Fitting a nanobody to a MIP18 family-like protein

How does a binder grip a surface built mostly from loops, where greasy side chains sit among polar groups that are costly to take out of water? That is the problem posed by this site on a MIP18 family-like domain-containing protein from the Bacteroidota/Chlorobiota group. Every structure and binding outcome here is computed by a prediction model, not measured.

The target sequence: MERDFLRDGREADDLSELEDGMVQVMRTIYDPEIPVPIWDLGLIYGWTIEDAPEADGKDVTVKMTLTAPNCPAAETLPAEVEQGVNALEGVAHAKIDLVFVPSYSMEMLSDEARLTLGFM

The starting nanobody: EVQLQASGGGFVQPGGSLRLSCAASGAPSFLKYLGWFRQAPGKEREFVSAIDTDDNDIHYYADSVKGRFTISRDNSKNTVYLQMNSLRAEDTATYYCAWLLYADYPDALAYWGQGTQVTVSS

Computed backbone of the complex, before any changes:
């Protein structure tokens, strides 16, 4: 199963229990310089969830970006997301697909993040 | 409340000079640079210059304006200036000032002010 939040938006009533857990993990993780969770910052572009071929559980690949390619969080945020998702019940393996296309911009912010950061 | 007001635009002949001002009130704690961008009709907004508000000796310029434009800041008034010399027709645009998270990646997060028009024509 695949999610593309750039195309489809992050408002989803139909998230599975695993997907809800993933969002909650992403709402606990912050960029060190920006006072909103990475979920609301819009750093998560999407994910794929597939049955693990040789184990019980799911293989999860999270597609994410950073606010800039060389920002201070470049090594820590992907690792925090990977560890948080990998610790979820039902996940066999988690990995991060770090991308920079499309480039991060203010269009990625949620309405809540815009309010918190003073853009609304 | 964060507010940015750009001013000082106008009409000038090629080779002339203008000085733009950007008065900033309220500073978001996570945005460290003040910068200038411009947008000509039918074109995308492009970076012009930025200055580090903690160390005004740290500043950046787009290649198209290096040697002709100078950014500076008056900390006592929280005002940034763009001295534009040797103006060309290609510099015609609406100029915007902005608070920026990163000077070398200005598309990330920015707080935009109102623009001021610069027109370079004979």
């Amino acid at each position: 199963m695949e999610r593309d939040f750039l195309r489809d938006g992050r408002e989803a009533d139909d998230l599975s229990e695993l997907e809800d857990g993933m969002v909650q993990v992403m709402r606990t993780i912050y960029d060190p310089e920006i006072p909103v969770p990475i979920w609301d910052l819009g750093l998560i572009y999407g994910w794929t969830i597939e049955d693990a071929p040789e184990a019980d559980g799911k293989d999860v690949t999270v597609k994410m970006t950073l606010t800039a390619p060389n920002c201070p969080a470049a090594e820590t945020l992907p690792a925090e997301v990977e560890q948080g998702v990998n610790a979820l019940e039902g996940v066999a393996h988690a990995k991060i697909d770090l991308v920079f296309v499309p480039s991060y911009s203010m269009e990625m912010l949620s309405d809540e993040a815009r309010l918190t950061l003073g853009f609304m | 409340e964060v507010q940015l007001q750009a001013s000082g635009g106008g009409f000038v002949q090629p080779g002339g000079s203008l000085r733009l001002s950007c008065a900033a009130s309220g500073a978001p704690s996570f945005l460290k640079y003040l910068g200038w961008f411009r947008q000509a009709p039918g074109k995308e907004r492009e970076f012009v210059s930025a200055i580090d508000t903690d160390d005004n000796d740290i500043h950046y310029y787009a290649d198209s304006v290096k040697g002709r434009f100078t950014i500076s800041r008056d900390n006592s008034k929280n005002t940034v200036y763009l001295q534009m010399n040797s103006l060309r027709a290609e510099d015609t645009a609406t100029y915007y000032c902005a608070w920026l998270l990163y000077a070398d990646y200005p598309d990330a997060l920015a707080y935009w002010g109102q623009g001021t028009q610069v027109t370079v024509s004979s």

Numbering runs sequentially along each chain, without an antibody scheme. Residues are the nanobody's unless marked as the target's. Each candidate is compared with the parent sequence, the best design so far.

Q: The first candidate takes Tyr102 to Trp, Asp107 to Lys, Ala110 to Tyr and Tyr111 to Asn, all in the CDR3 loop. Tyr102 hydrogen-bonds to target Glu33 and Thr67, Tyr111 rests on target Phe119, and the other two only graze the surface. Is this likely to harm binding?

A: Yes, likely harmful. The model cannot place the nanobody with confidence, and no single mutation can be blamed.

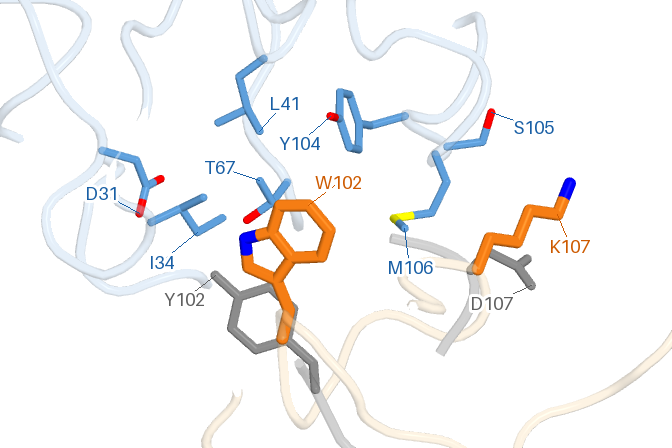
Tyr102 to Trp and Asp107 to Lys near target Thr67 and Met106, with old side chains gray, new ones orange and target residues blue. Throughout, dashed lines are the polar contacts of just the one model drawn; only those that persist from model to model count as bonds in the text.

Q: Next come Phe30 to Val, Tyr105 to Lys, Asp107 to Tyr and Leu109 to Phe. Phe30, in CDR1, touches target Pro35, Leu117 and Phe119. Tyr105 covers target Ala68 and Pro69, and Leu109 nestles against target Ile34, Tyr104, Met106 and Leu109. Is predicted affinity enhanced?

A: No, diminished, with no reliable pose. Changing three hydrophobic contacts at once may be too disruptive.

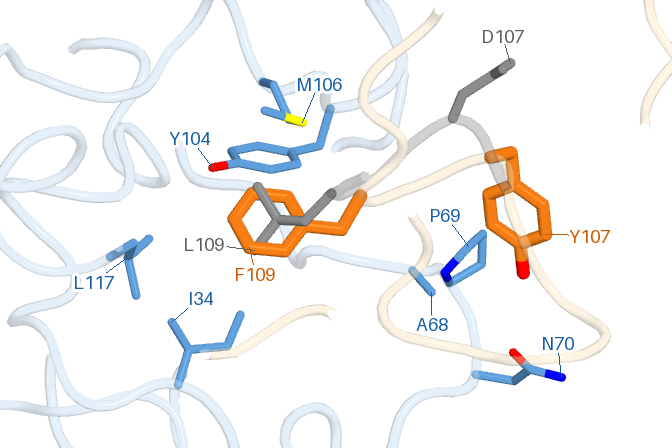
Leu109 to Phe and Asp107 to Tyr, with target Ile34, Tyr104 and Met106.

Q: Take Phe30 to Gly, Asp104 to Glu, Ala110 to His and Tyr111 to Phe. Phe30 and Tyr111 both lean on target Phe119, Ala110 brushes it, and Asp104 has no stable partner. What's the predicted verdict?

A: Unfavorable: weaker binding. No dependable complex emerges to show which mutation matters.

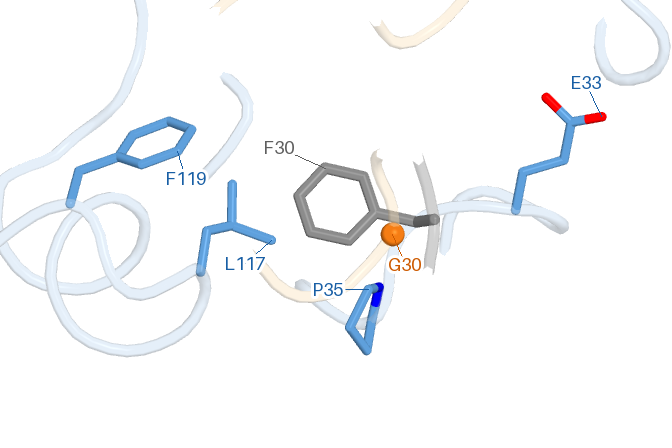
Phe30 to Gly, with target Pro35, Leu117 and Phe119.

Q: Asp57, in CDR2, makes no lasting contact with the target. Is Asp57 to Glu a predicted gain, loss or neutral?

A: Neutral. Glutamate keeps the charge and, despite its extra length, finds no partner either.

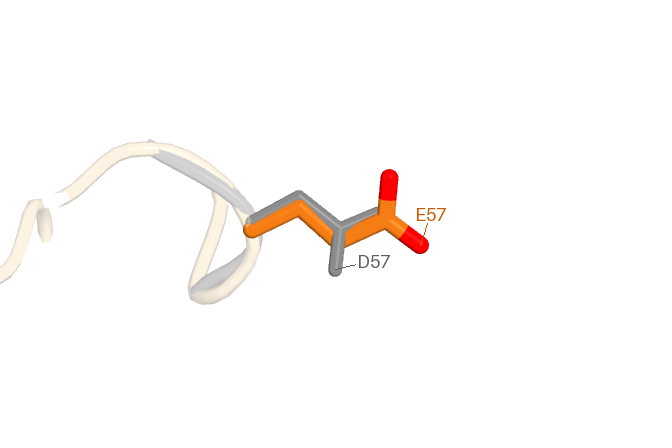
Asp57 to Glu, with the old binder laid onto the new pose and no target residue close enough to draw.

Q: This candidate combines Leu101 to Thr, Tyr102 to Trp, Asp104 to Thr and Tyr105 to Ser. Leu101 touches target Ile34, while the tyrosines line the target loop from Thr67 to Cys71. Where is it predicted to land relative to the parent sequence?

A: Below it, without a trustworthy pose. Small polar side chains at 101 and 105 plausibly give up packing, though tryptophan could also contribute.

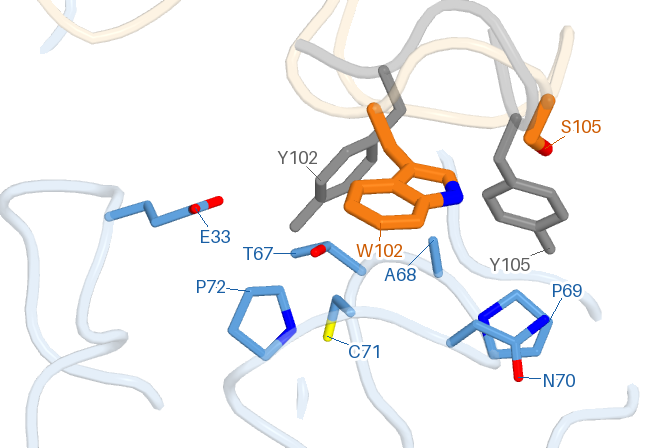
Tyr102 to Trp and Tyr105 to Ser, with target Thr67, Ala68, Pro69 and Cys71.

Q: Consider Phe30 to Tyr, Asp104 to Glu, Leu109 to Val and Tyr111 to Arg. All the original residues except Asp104 meet the hydrophobic patch spanning target Ile34, Met106 and Phe119. Is this likely to hurt?

A: Yes, likely harmful, and the placement is uncertain. Extra polarity may suit that patch poorly, but the effects cannot be separated.

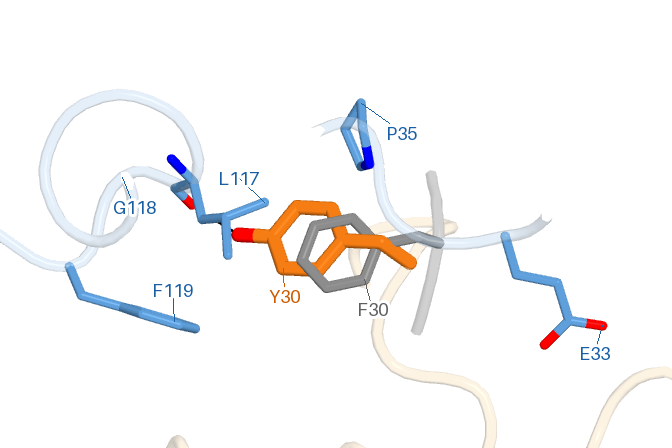
Phe30 to Tyr, with target Pro35, Leu117 and Phe119.

Q: Leu109 sits among target Ile34, Tyr104, Met106 and Leu109. Does Leu109 to Val alone enhance predicted affinity?

A: No, it diminishes it, and a convincing pose is lost. Valine is shorter and branches next to the backbone, so it probably fills this hollow less well.

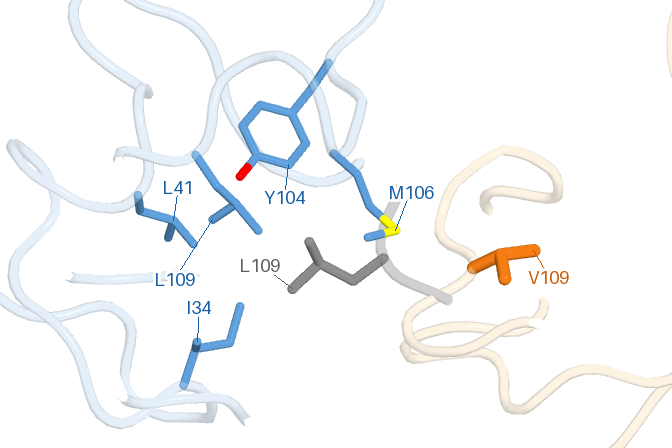
Leu109 to Val laid onto the earlier pose, with target Ile34, Tyr104, Met106 and Leu109.

Q: Phe30 lies against target Pro35, Leu117 and Phe119. What's the computed verdict on Phe30 to Gly alone?

A: Unfavorable: weaker binding, with no settled pose. Glycine offers no side chain to cover the patch and may also loosen CDR1.

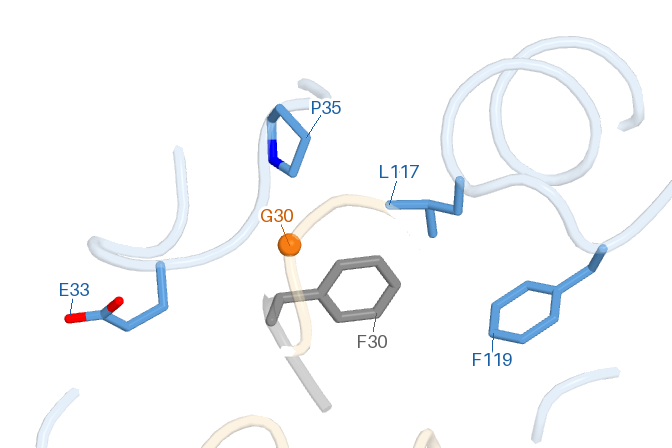
Phe30 to Gly beside target Pro35, Leu117 and Phe119.

Q: Tyr102 hydrogen-bonds to target Glu33 and Thr67 and presses against target Thr67, Ala68 and Cys71. How should we label the prediction for Tyr102 to His?

A: Gain, and this becomes the parent sequence. Histidine keeps the Thr67 hydrogen bond and the packing on Thr67 and Ala68, but lets go of Glu33 and Cys71. A compact polar ring may fit this target loop better, although the contacts alone do not explain the gain.

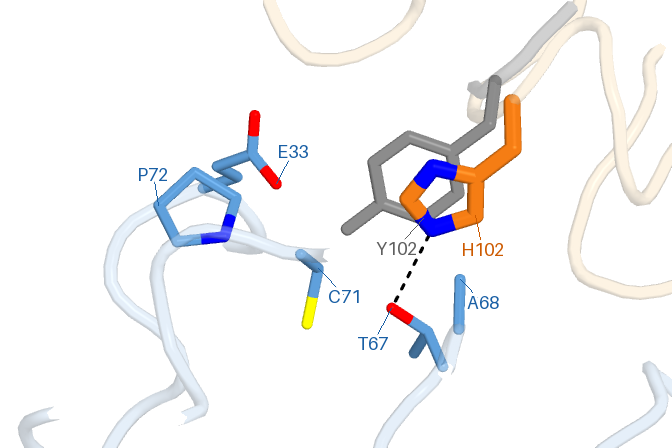
Tyr102 to His, with target Glu33, Thr67, Ala68 and Cys71.

Q: Tyr111 rests on target Phe119. Where does the model put Tyr111 to Gly relative to the new parent sequence?

A: Below it. Glycine hardly reaches Phe119. Lys32 loses its salt bridge to target Glu33, and Ala108 its backbone hydrogen bond to target Met106, although Val2 and Phe30 pick up contacts. The ring seems to steady the wider interface.

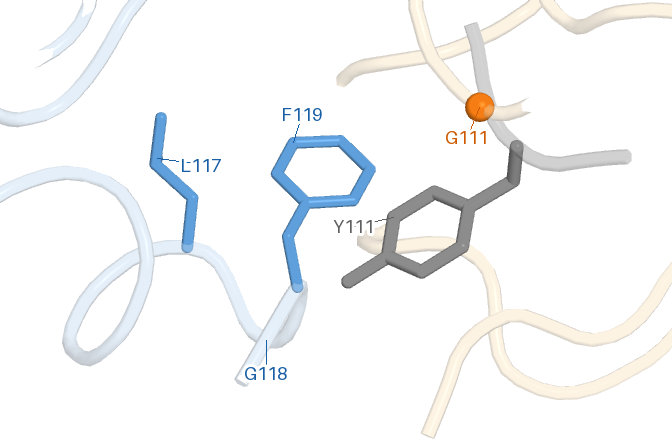
Tyr111 to Gly, with target Leu117, Gly118 and Phe119.

Q: Now try Asp57 to Ser, Leu100 to Val, Ala103 to Ile and Tyr111 to Trp. Only Tyr111 consistently touches the target, at Phe119. Is the set likely to be harmful?

A: No, likely beneficial, and all four mutations carry forward. Trp111 spans target Leu117 and Phe119, Lys32 gains packing against target Glu33, and the other three positions stay out of contact. The broader ring is a plausible cause, but the rest could help by shaping the loops.

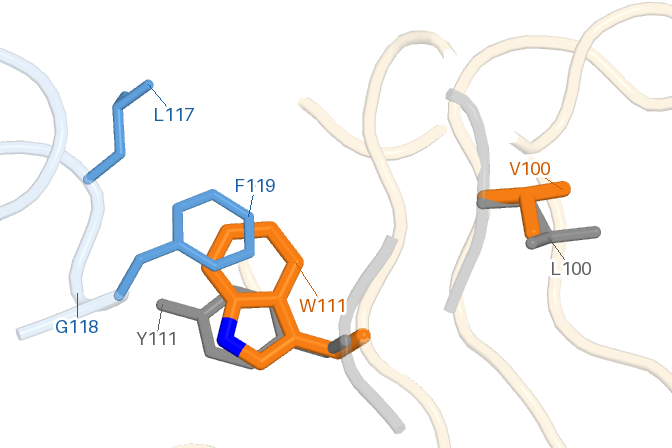
Tyr111 to Trp and Leu100 to Val, with target Leu117, Gly118 and Phe119.

Q: Leu34, in CDR1, has no regular partner on the target. Does Leu34 to Val enhance predicted affinity?

A: No, it is comparable. Valine also stays clear of the target, and the parent sequence keeps leucine.

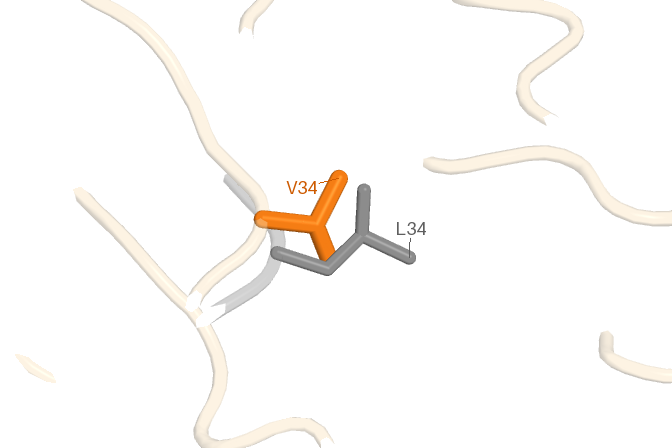
Leu34 to Val, with no target residue near enough to draw.

Q: Here we have Tyr105 to Phe, Ala108 to Thr, Leu109 to Gly and Ala110 to Ile. Tyr105 covers target Ala68 and Pro69. Ala108 touches target Thr67 and Tyr104 and bonds to the backbone of target Met106. Leu109 now meets target Ile34, Leu109 and Phe119, while Ala110 skims the surface. What's the modelled verdict?

A: Unfavorable: weaker binding. Phe105 preserves its contacts and Ile110 packs against target Met106 and Phe119. However, Gly109 loses its grip, and positions 107 and 108 both lose their backbone hydrogen bonds to target Met106, suggesting that this stretch has been dislodged.

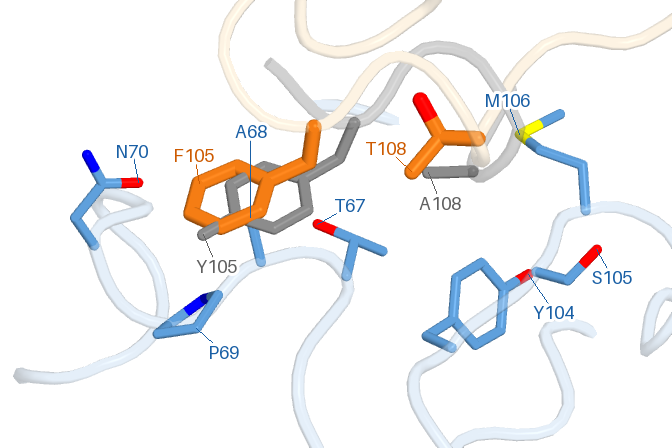
Tyr105 to Phe and Ala108 to Thr, with target Thr67, Ala68, Pro69 and Met106.

Q: Ala110 only grazes target Met106 and Phe119. Is Ala110 to Val a predicted gain, loss or neutral?

A: Loss. Valine just brushes Met106. Some contacts appear elsewhere, but Asp107 loses its backbone bond to that residue and Ala108 slips off target Thr67. Added bulk may nudge the loop out of place.

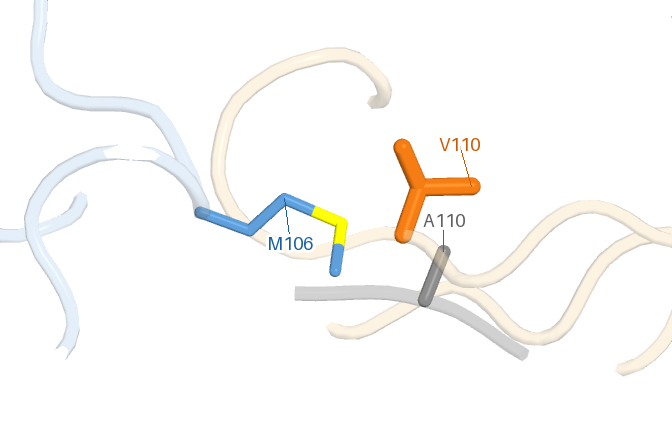
Ala110 to Val beside target Met106.

Q: Take Val100 to Leu, His102 to Tyr, Ile103 to Pro and Trp111 to Tyr. His102 holds target Thr67 and Ala68, Trp111 covers target Leu117 and Phe119, and the others make no steady contact. Where is this predicted to land?

A: Below the parent sequence. Tyr102 additionally reaches target Cys71 and Pro72, but Tyr111 misses target Leu117 and the Asp107 backbone bond disappears. Undoing earlier mutations may be responsible, as may proline's constraint on the loop.

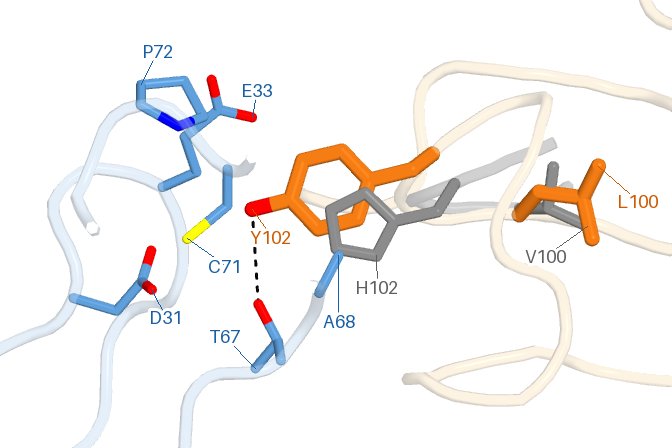
His102 to Tyr and Val100 to Leu, with target Thr67, Ala68, Cys71 and Pro72.

Q: In the current parent sequence, Leu109 contacts target Ile34, Leu109 and Phe119. Is Leu109 to Val likely to harm binding in this setting?

A: Yes, likely harmful. Valine touches target Ile34, Thr67, Tyr104 and Met106, but not target Leu109 or Phe119, and the Asp107 backbone bond is lost. The loop appears to shift to accommodate the shorter side chain.

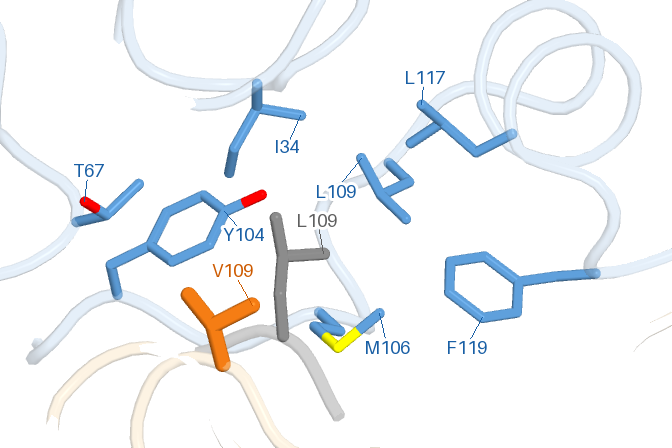
Leu109 to Val, with target Ile34, Met106, Leu109 and Phe119.

Q: Phe30 now lies on target Pro35 and Leu117. Does Phe30 to Val enhance predicted affinity?

A: Yes, enhanced, making this the parent sequence. Val30 meets target Ile34 and Leu117, and Pro28 and Leu31 settle onto target Phe119, though binder Leu109 leaves target Ile34. Valine may let CDR1 approach more closely while keeping the hydrophobic surface that glycine lacks. Its earlier, unfavorable appearance came on a different parent, alongside three other mutations.

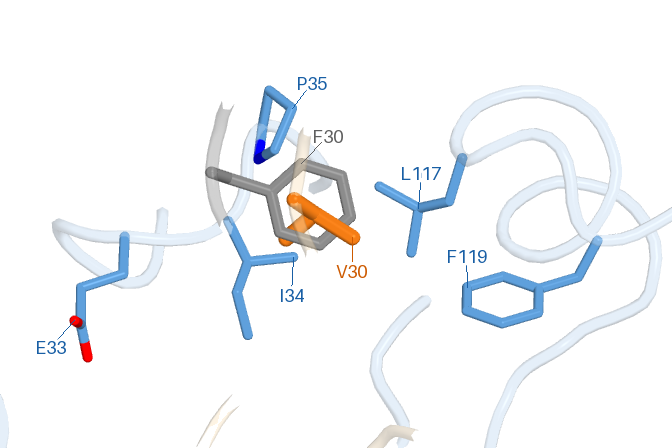
Phe30 to Val, with target Ile34, Pro35, Leu117 and Phe119.

Q: Ala110 makes only glancing contact with target Met106 and Phe119. What's the predicted verdict on Ala110 to Lys?

A: Strongly unfavorable: much weaker binding. Lysine skims the same two residues, so contacts do not explain the size of the drop. A long, charged side chain may be costly beside this greasy patch.

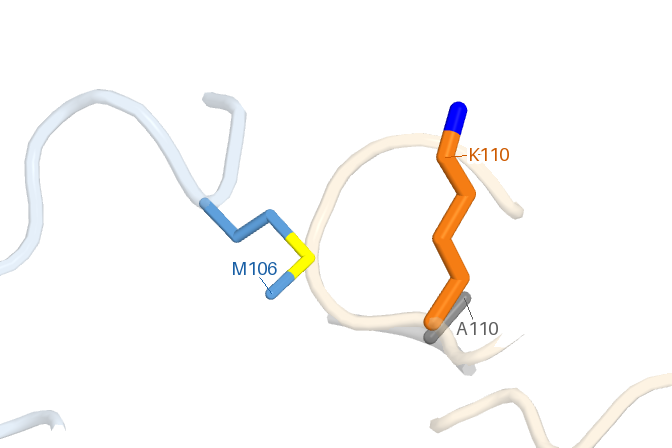
Ala110 to Lys beside target Met106.

The best design overall carries Phe30 to Val, Asp57 to Ser, Leu100 to Val, Tyr102 to His, Ala103 to Ile and Tyr111 to Trp. It is predicted to bind far better than the start, with moderate confidence in its interface.

Its sequence: EVQLQASGGGFVQPGGSLRLSCAASGAPSVLKYLGWFRQAPGKEREFVSAIDTDDNSIHYYADSVKGRFTISRDNSKNTVYLQMNSLRAEDTATYYCAWVLHIDYPDALAWWGQGTQVTVSS

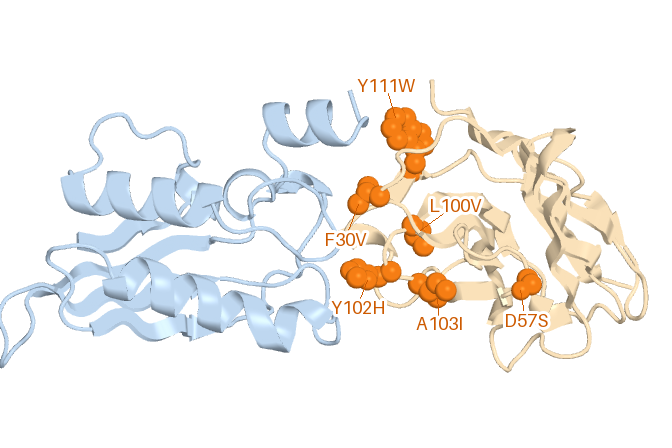
The whole final complex, with the target pale blue, the binder pale orange and side chains that differ from the start as orange spheres.

So what does this target want? The predictions favor hydrophobic cover for its Ile34, Met106, Leu117 and Phe119. That means a compact nonpolar side chain at binder position 30, flanked by Pro28 and Leu31, leucines at 101 and 109, and a large aromatic ring at 111. Along the target's Thr67 to Pro69 loop, they favor histidine's small, hydrogen-bonding ring at 102 and retain an aromatic residue at 105. The backbone at 107 and 108 pairs with target Met106, a pairing that many weaker candidates disturb.

The predictions argue against glycine at 30 or 111, shortening Leu109, and adding bulk or charge at 110, where alanine remains the best choice tried despite hardly touching the target.